The target was cytochrome b-c1 complex subunit 7 from Multicrustacea.

Target sequence: MNSSLKLVTSSAFKQSVRGFKVPDSVRRWAFGVSGFNQYGLYRNDLMQETPEVVEALRRLPMPLQDERTFRIQRAMQLSLQKSILPKSEWVSFEENEEKGHYLDALLAEVKKEMEEKNSWAKKI

Starting nanobody binder, numbered sequentially along the chain: EVQVVESGGGLVQPGGSLRLSCAASGFTFSFLYTMIGWYRQAPGNQHERVAIITSGGDTKYPDSVKGRFTISRDNAKNTGYLQMNSLKSEDTAVYYCATFRVHGGGKLSVYWGQGTQVTVSS

In silico complex, binder last:
């Protein structure tokens, strides 16, 4: 019998829409209903592993790679047990904002490099 | 739809070896871009992690099995493996293979099989 864990992310609330910044209260509510924090996950743990994401993860400093691996394997174990972390261990909104976007800069760099490489290959 | 099937378990004496297999089907997408984990559960206990291999090939083991168990993957066959050497009675458990996918929109799905029994007894 297979198990499934489904998390709803609130990525649509991350940036302003037409120049308006989403209020913190709305962002906090969306974070609270997303559910991934109850499994001890950060937002960037929920990135689909495209070739760009895989390369960005490879560049991630080893301590952060180890922490990510721990968070994901713990979430997989919780899914098998059909349980969540004790509330004292949930990822807070502040922790996710501070540490949960750990891959964004590397991913942007990798995407820029791959676009630049494709442009040069086309010239040749 | 998506299915994970573990196999290769059995009865073995202490010091023996077994190789477990984890086959995934129903994916239009292979293991290539995901983490594979092996977990075990003995009667009356919670699940315990015994091996993880990342999409990049990095592996992690708890001290209880480090040096004795080796996880590997064959992405062309959409299959993961757990080589278990120097087995001890404490290794007796049902072994589960797990993987996950993150779908568009950041949805995460975790897949487990029904498990395969490993019994180590003299």
């Amino acid at each position: 019998m297979n198990s499934s864990l489904k998390l709803v992310t609130s990525s649509a609330f991350k940036q302003s829409v037409r120049g308006f910044k989403v209020p913190d209260s709305v962002r906090r509510w969306a974070f609270g209903v997303s559910g991934f924090n109850q499994y001890g996950l950060y937002r960037n743990d929920l990135m689909q592993e495209t070739p760009e994401v895989v390369e960005a993860l490879r560049r991630l400093p080893m301590p952060l790679q180890d922490e990510r691996t721990f968070r994901i394997q713990r979430a997989m174990q919780l899914s098998l047990q059909k349980s969540i972390l004790p509330k004292s261990e949930w990822v807070s909104f502040e922790e996710n904002e501070e540490k949960g976007h750990y891959l964004d800069a590397l991913l942007a760099e990798v995407k820029k490099e791959m676009e630049e490489k494709n442009s040069w290959a086309k010239k040749i | 739809e998506v299915q994970v099937v573990e196999s290769g378990g059995g009865l073995v004496q202490p010091g023996g070896s077994l190789r477990l297999s984890c086959a995934a089907s129903g994916f239009t997408f292979s293991f290539l871009y995901t983490m594979i984990g092996w977990y075990r559960q003995a009667p009356g206990n919670q699940h315990e992690r015994v091996a993880i291999i990342t999409s990049g090939g990095d592996t992690k083991y708890p001290d209880s099995v480090k040096g004795r168990f080796t996880i590997s993957r064959d992405n062309a066959k959409n299959t993961g493996y757990l080589q278990m050497n120097s087995l001890k009675s404490e290794d007796t458990a049902v072994y589960y293979c797990a993987t996950f996918r993150v779908h568009g929109g950041g949805k995460l799905s975790v897949y487990w099989g029904q498990g395969t029994q490993v019994t180590v007894s003299s």

All structures and changes in binding described here were predicted by computation, and none was measured.

## Candidate 1: Gly106Leu

The mutation Gly106Leu, in the binder's CDR3, was predicted to strengthen binding. Glycine had only grazed target Leu7, Thr9 and Leu46, whereas leucine rested against target Ser10, Arg43 and Leu46. Replacing glycine with a substantial side chain may have both added buried surface and restrained a flexible loop. This candidate became the parent sequence.

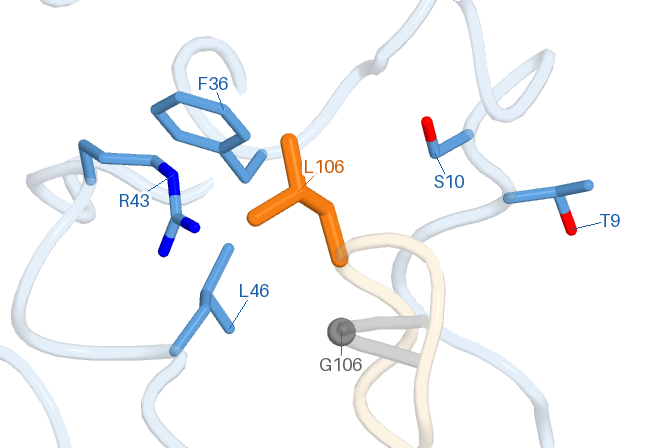
Gly106Leu is shown with the old residue in gray, the new side chain in orange, and target Thr9, Ser10, Phe36, Arg43 and Leu46 in blue. Throughout, dashed lines are the polar contacts of just the one model drawn; the text counts only contacts that most of the models share.

## Candidate 2: Val110Ile

With Val110Ile, also in CDR3, predicted affinity was much higher. Valine had lain against Met76 and Ser79 on a target helix. Isoleucine kept those contacts and also engaged Leu5 on the target strand, through packing and a hydrogen bond between the backbones. Its extra methyl group probably filled the space between helix and strand more completely. The mutation was carried forward.

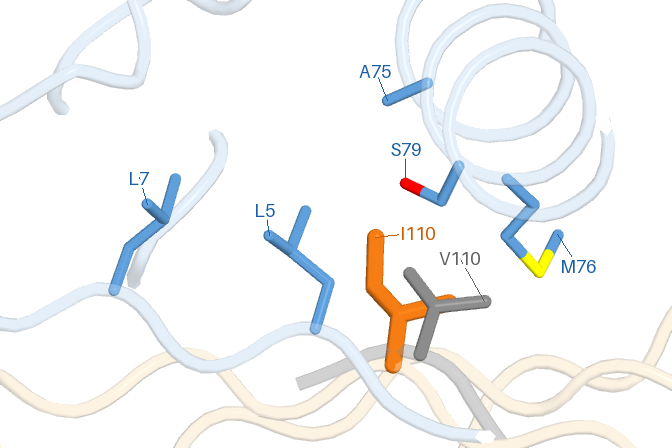
Val110Ile is shown with target Leu5, Leu7, Ala75, Met76 and Ser79.

## Candidate 3: Gly105Pro

Gly105Pro in CDR3 left predicted affinity essentially unchanged. The glycine backbone had formed a hydrogen bond to target Gln48, which proline only brushed. New packing of binder Leu106 against target Arg43, and of binder Trp112 against target Leu5, may have offset the loss. The parent sequence was retained.

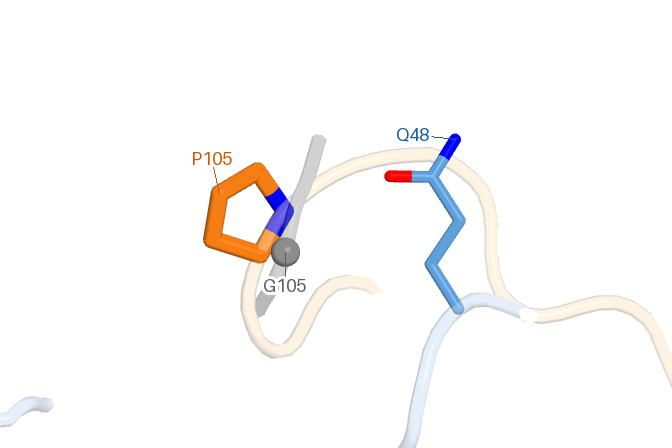
Gly105Pro is shown beside target Gln48.

## Candidate 4: Leu108Ile

The calculation neither favored nor disfavored Leu108Ile in CDR3. Both isomers paired with the backbone of target Leu7 and made nonpolar contact with target Leu7 and Leu46. Binder Phe100 lost contact with target Leu41, and binder Gly105 its hydrogen bond to target Gln48, at no evident cost. The mutation was not adopted.

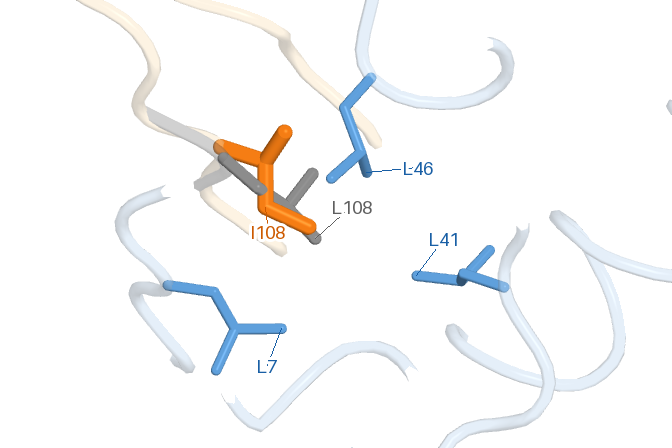
Leu108Ile is shown with target Leu7, Leu41 and Leu46.

## Candidate 5: Val102Ile

Val102Ile in CDR3 gave a much poorer predicted binder. Valine had nestled against Leu46, Met47 and Gln48 in a target loop, but the mutant could not be placed reliably on the target. The site may have had no room for a larger side chain, although no dependable contacts were available to confirm this. Val102 was kept.

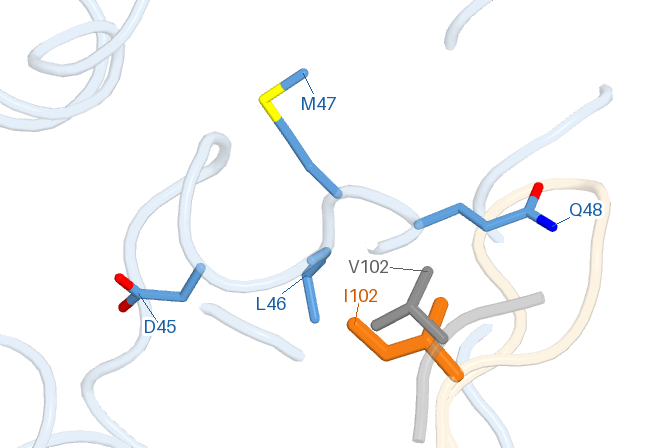
Val102Ile is shown with target Asp45, Leu46, Met47 and Gln48.

## Candidate 6: Tyr33Ser

Tyr33Ser, in CDR1, was favored by the calculation. Tyrosine had leaned on target Glu49 and Val54, while serine made only marginal contact with Glu49. Binder Ser55 in CDR2, however, now packed against that glutamate. Removing the bulky ring may have let neighboring polar groups settle more closely around the acidic side chain. The candidate became the parent sequence, which now carried Tyr33Ser + Gly106Leu + Val110Ile.

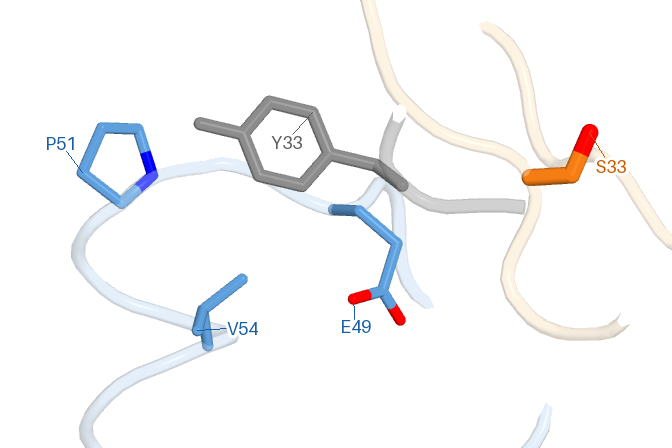
Tyr33Ser is shown with target Glu49, Pro51 and Val54.

## Candidate 7: Leu108Ile with Ser33 present

Introduced into the updated parent sequence, Leu108Ile was predicted to weaken binding. Isoleucine again preserved the backbone hydrogen bond to target Leu7 and the packing against target Leu7 and Leu46. Elsewhere, binder Phe31 lost contact with target Gln48 and binder Ser55 its packing against target Glu49, while binder Ile110 reached target Ala75. The local contacts did not explain why a previously neutral mutation was now disfavored, and it was set aside.

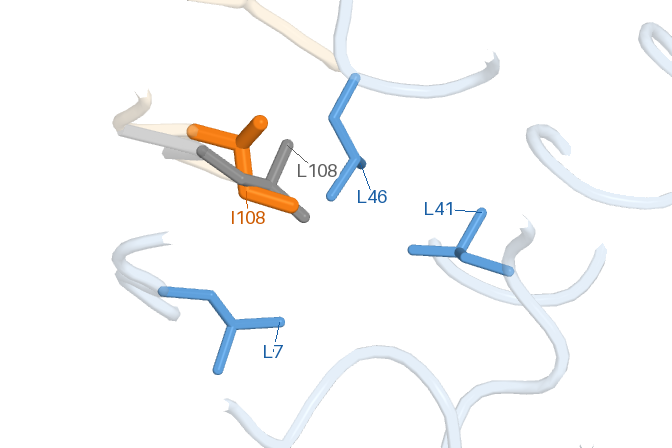
Leu108Ile is shown among target Leu7, Leu41 and Leu46.

## Candidate 8: Phe100Ala

Predicted affinity was much lower with Phe100Ala in CDR3. The phenyl ring had spanned target Leu41, Ile72 and Met76, of which alanine reached only Met76. The hydrogen bonds from binder Thr34 to target Glu49 and from binder Leu108 to target Leu7 also disappeared. Truncation probably left a hydrophobic patch unfilled and loosened the surrounding interface. The parent sequence was unchanged.

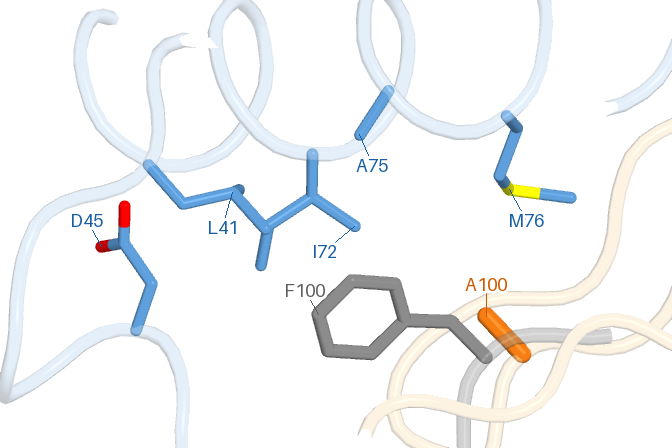
Phe100Ala is shown with target Leu41, Asp45, Ile72, Ala75 and Met76.

## Candidate 9: Ile110Arg

The candidate bearing Ile110Arg in CDR3 was expected to be a far weaker binder. Isoleucine had bridged target Leu5, Met76 and Ser79 while pairing with the Leu5 backbone. With arginine, no trustworthy model of the complex emerged. A long, charged side chain was presumably ill suited to this largely nonpolar site, and the mutation was rejected.

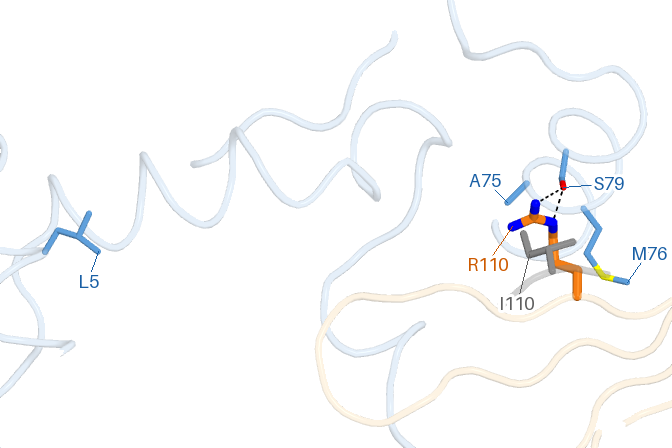
Ile110Arg is shown with target Leu5, Ala75, Met76 and Ser79.

## Candidate 10: Lys60His

Lys60His, in CDR2, was strongly disfavored by the calculation. Lysine had formed a salt bridge with target Asp66 and lain along target Thr69. Histidine lost the salt bridge and scarcely reached the threonine, and binder Ile110 and Tyr111 lost their packing against target Leu5 and Lys6, respectively. Being shorter and mostly uncharged at neutral pH, histidine was probably a poor partner for the aspartate. Lys60 was retained.

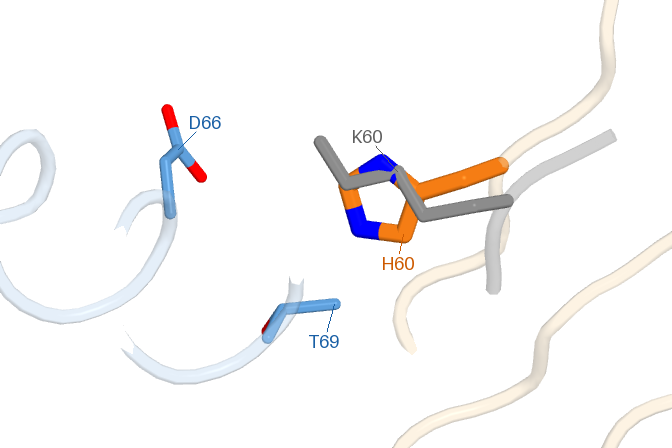
Lys60His is shown with target Asp66 and Thr69.

## Candidate 11: Ile110Gly

Ile110Gly in CDR3 was predicted to weaken binding severely. It removed the side chain that had lain between target Leu5, Met76 and Ser79, and the bound arrangement became uncertain. Glycine could in principle still form the backbone hydrogen bond to Leu5, so the result suggested that nonpolar bulk, and perhaps the strand preference of a branched residue, mattered here. The mutation was not carried forward.

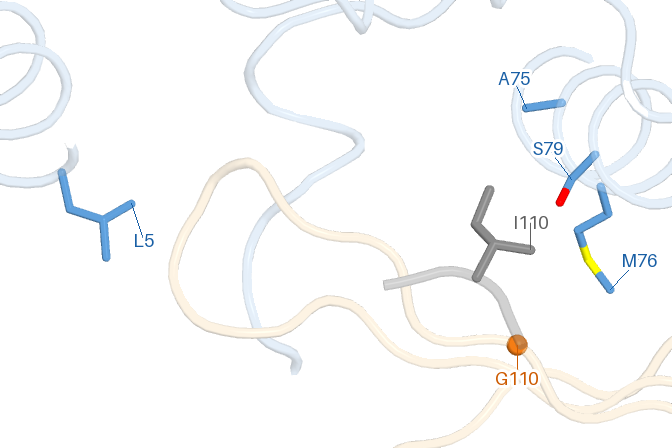
Ile110Gly is shown with target Leu5, Ala75, Met76 and Ser79.

## Candidate 12: Phe100Ser

Phe100Ser in CDR3 produced a far poorer predicted binder. Like alanine, serine kept contact with target Met76 but not with Leu41 or Ile72, and binder Thr34 again lost its hydrogen bond to target Glu49. The similar results for a polar and a nonpolar small residue pointed to loss of the large ring as the likely cause. Phe100 stayed in the parent sequence.

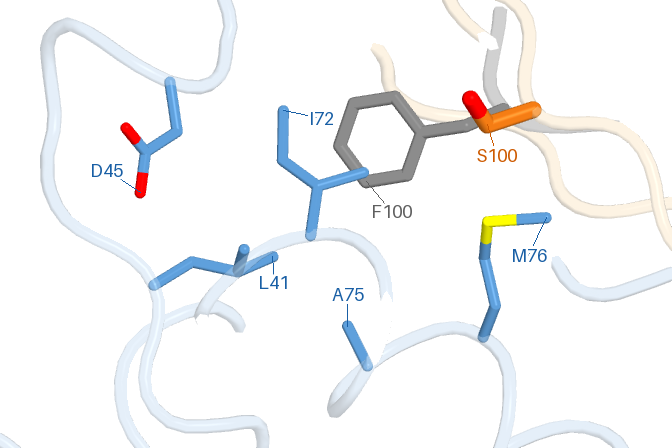
Phe100Ser is shown with target Leu41, Asp45, Ile72, Ala75 and Met76.

## Candidate 13: Leu108Arg

With Leu108Arg in CDR3, predicted affinity was lower. Leucine had paired with the backbone of target Leu7 and sat against target Leu7 and Leu46, whereas arginine found no persistent partner. The backbone hydrogen bond between binder Ile110 and target Leu5 was also lost, although binder Leu106 gained contact with target Phe36 and Tyr39. A charge beside the target's leucines probably disturbed the pairing along the strand. The candidate was discarded.

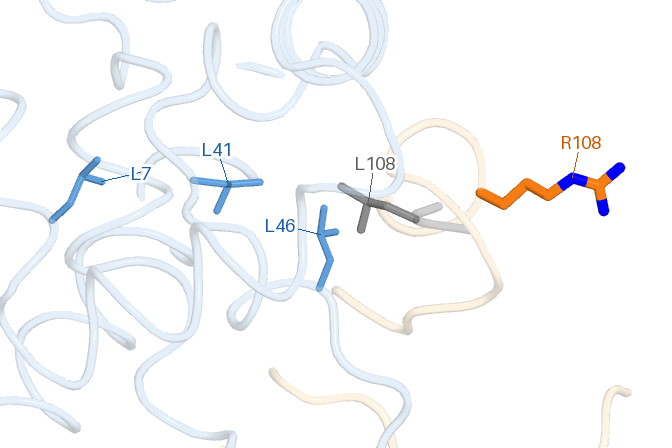
Leu108Arg is shown with target Leu7, Leu41 and Leu46.

## Candidate 14: Leu106Trp

Leu106Trp in CDR3 made no appreciable difference to predicted affinity. In the parent sequence as it then stood, leucine packed against target Thr9 and Arg43, and its backbone was hydrogen bonded to Thr9. Tryptophan kept the hydrogen bonding but lost the packing, which suggested that backbone placement mattered more here than the exact fit of the side chain. Leucine was kept.

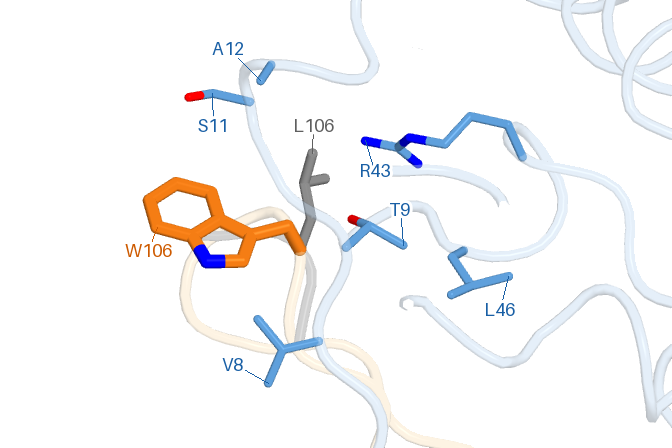
Leu106Trp is shown with target Val8, Thr9, Ser11, Ala12, Arg43 and Leu46.

## Candidate 15: Phe31Ile

The candidate with Phe31Ile in CDR1 was expected to bind about as well as the parent sequence. Phenylalanine had rested on target Gln48 and Thr50, while isoleucine made no lasting contact with the target. The ring's contact with this polar loop therefore appeared to contribute little. The mutation was not taken up.

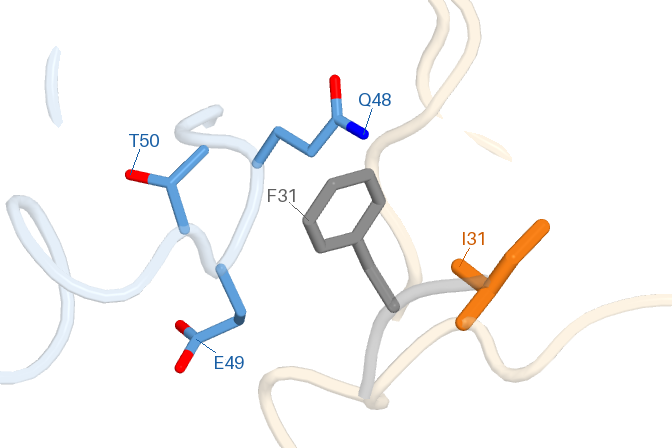
Phe31Ile is shown with target Gln48, Glu49 and Thr50.

## Candidate 16: Val102Leu

The calculation strongly disfavored Val102Leu in CDR3. As with isoleucine, the packing of valine against target Leu46, Met47 and Gln48 gave way to a complex that could not be modelled with confidence. Both replacements were hydrophobic and one carbon larger than valine but differed in branching, so a limit on size was the simplest inference. The parent sequence was retained.

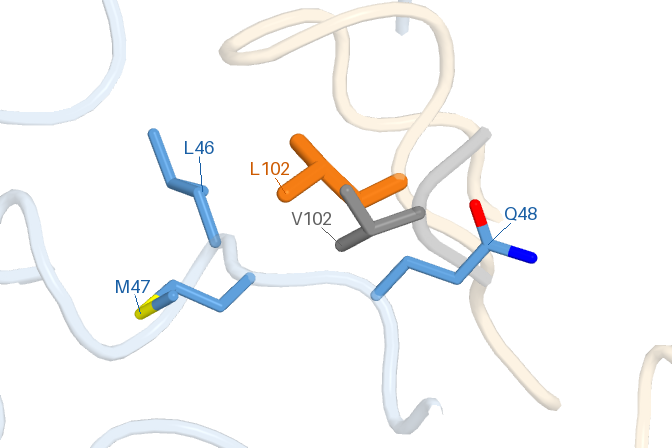
Val102Leu is shown with target Leu46, Met47 and Gln48.

## Candidate 17: Leu106Tyr

Predicted affinity stayed about level with Leu106Tyr in CDR3. Tyrosine kept a backbone hydrogen bond to target Thr9 and the contact with target Arg43. It gave up leucine's main-chain pairing and packing with Thr9 but reached target Lys14. The position thus seemed to accept several large side chains, each with somewhat different contacts. The mutation was not adopted.

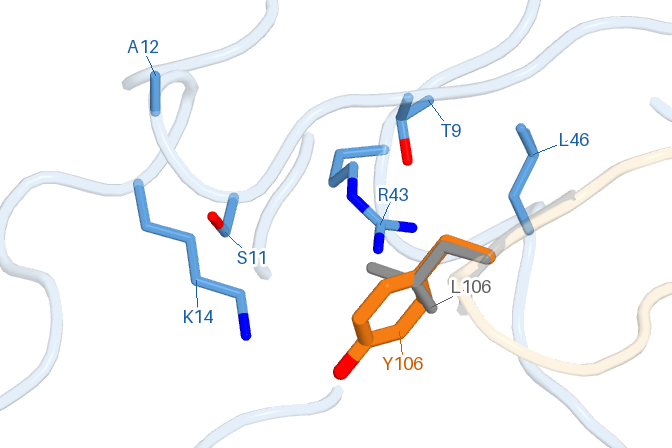
Leu106Tyr is shown with target Thr9, Ser11, Ala12, Lys14, Arg43 and Leu46.

## The final design and the preferences of the target

The best design overall was candidate 6, which carried Tyr33Ser + Gly106Leu + Val110Ile. Its predicted affinity was much higher than that of the starting nanobody, and its interface was modelled with confidence.

Final sequence: EVQVVESGGGLVQPGGSLRLSCAASGFTFSFLSTMIGWYRQAPGNQHERVAIITSGGDTKYPDSVKGRFTISRDNAKNTGYLQMNSLKSEDTAVYYCATFRVHGGLKLSIYWGQGTQVTVSS

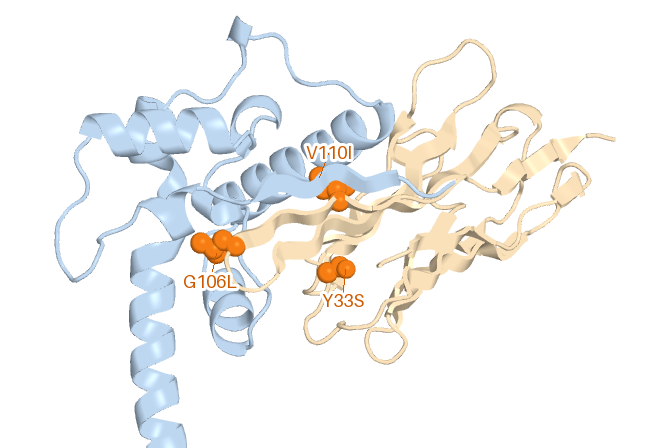
The whole final complex is shown with the target in pale blue, the binder in pale orange, and the side chains that differ from the start as orange spheres.

The predictions favored a binder whose CDR3 ran alongside the target's N-terminal strand while presenting nonpolar side chains to the adjacent helix and loop. Binder Leu106, Leu108, Ile110 and framework Trp112 paired with the backbones of target Thr9, Leu7, Leu5 and Ser3, respectively. Binder Met35, Tyr39 and His47 also lined the target helix between Thr69 and Gln81, although they were never varied.

Among the binder positions tested, the calculation preferred isoleucine at 110 between strand and helix, a large hydrophobic ring at 100, the compact valine at 102 and leucine at 108. Outside CDR3, it favored lysine at 60 opposite target Asp66, and serine over tyrosine at 33 near target Glu49. Position 106 did better with leucine than with glycine and accepted tryptophan or tyrosine about equally, while proline at 105 and isoleucine at 31 were tolerated without gain.

The predictions argued against placing arginine at 108 or 110, cutting back the side chains at 100 or 110, exchanging Lys60 for histidine, and enlarging Val102 by even a single carbon.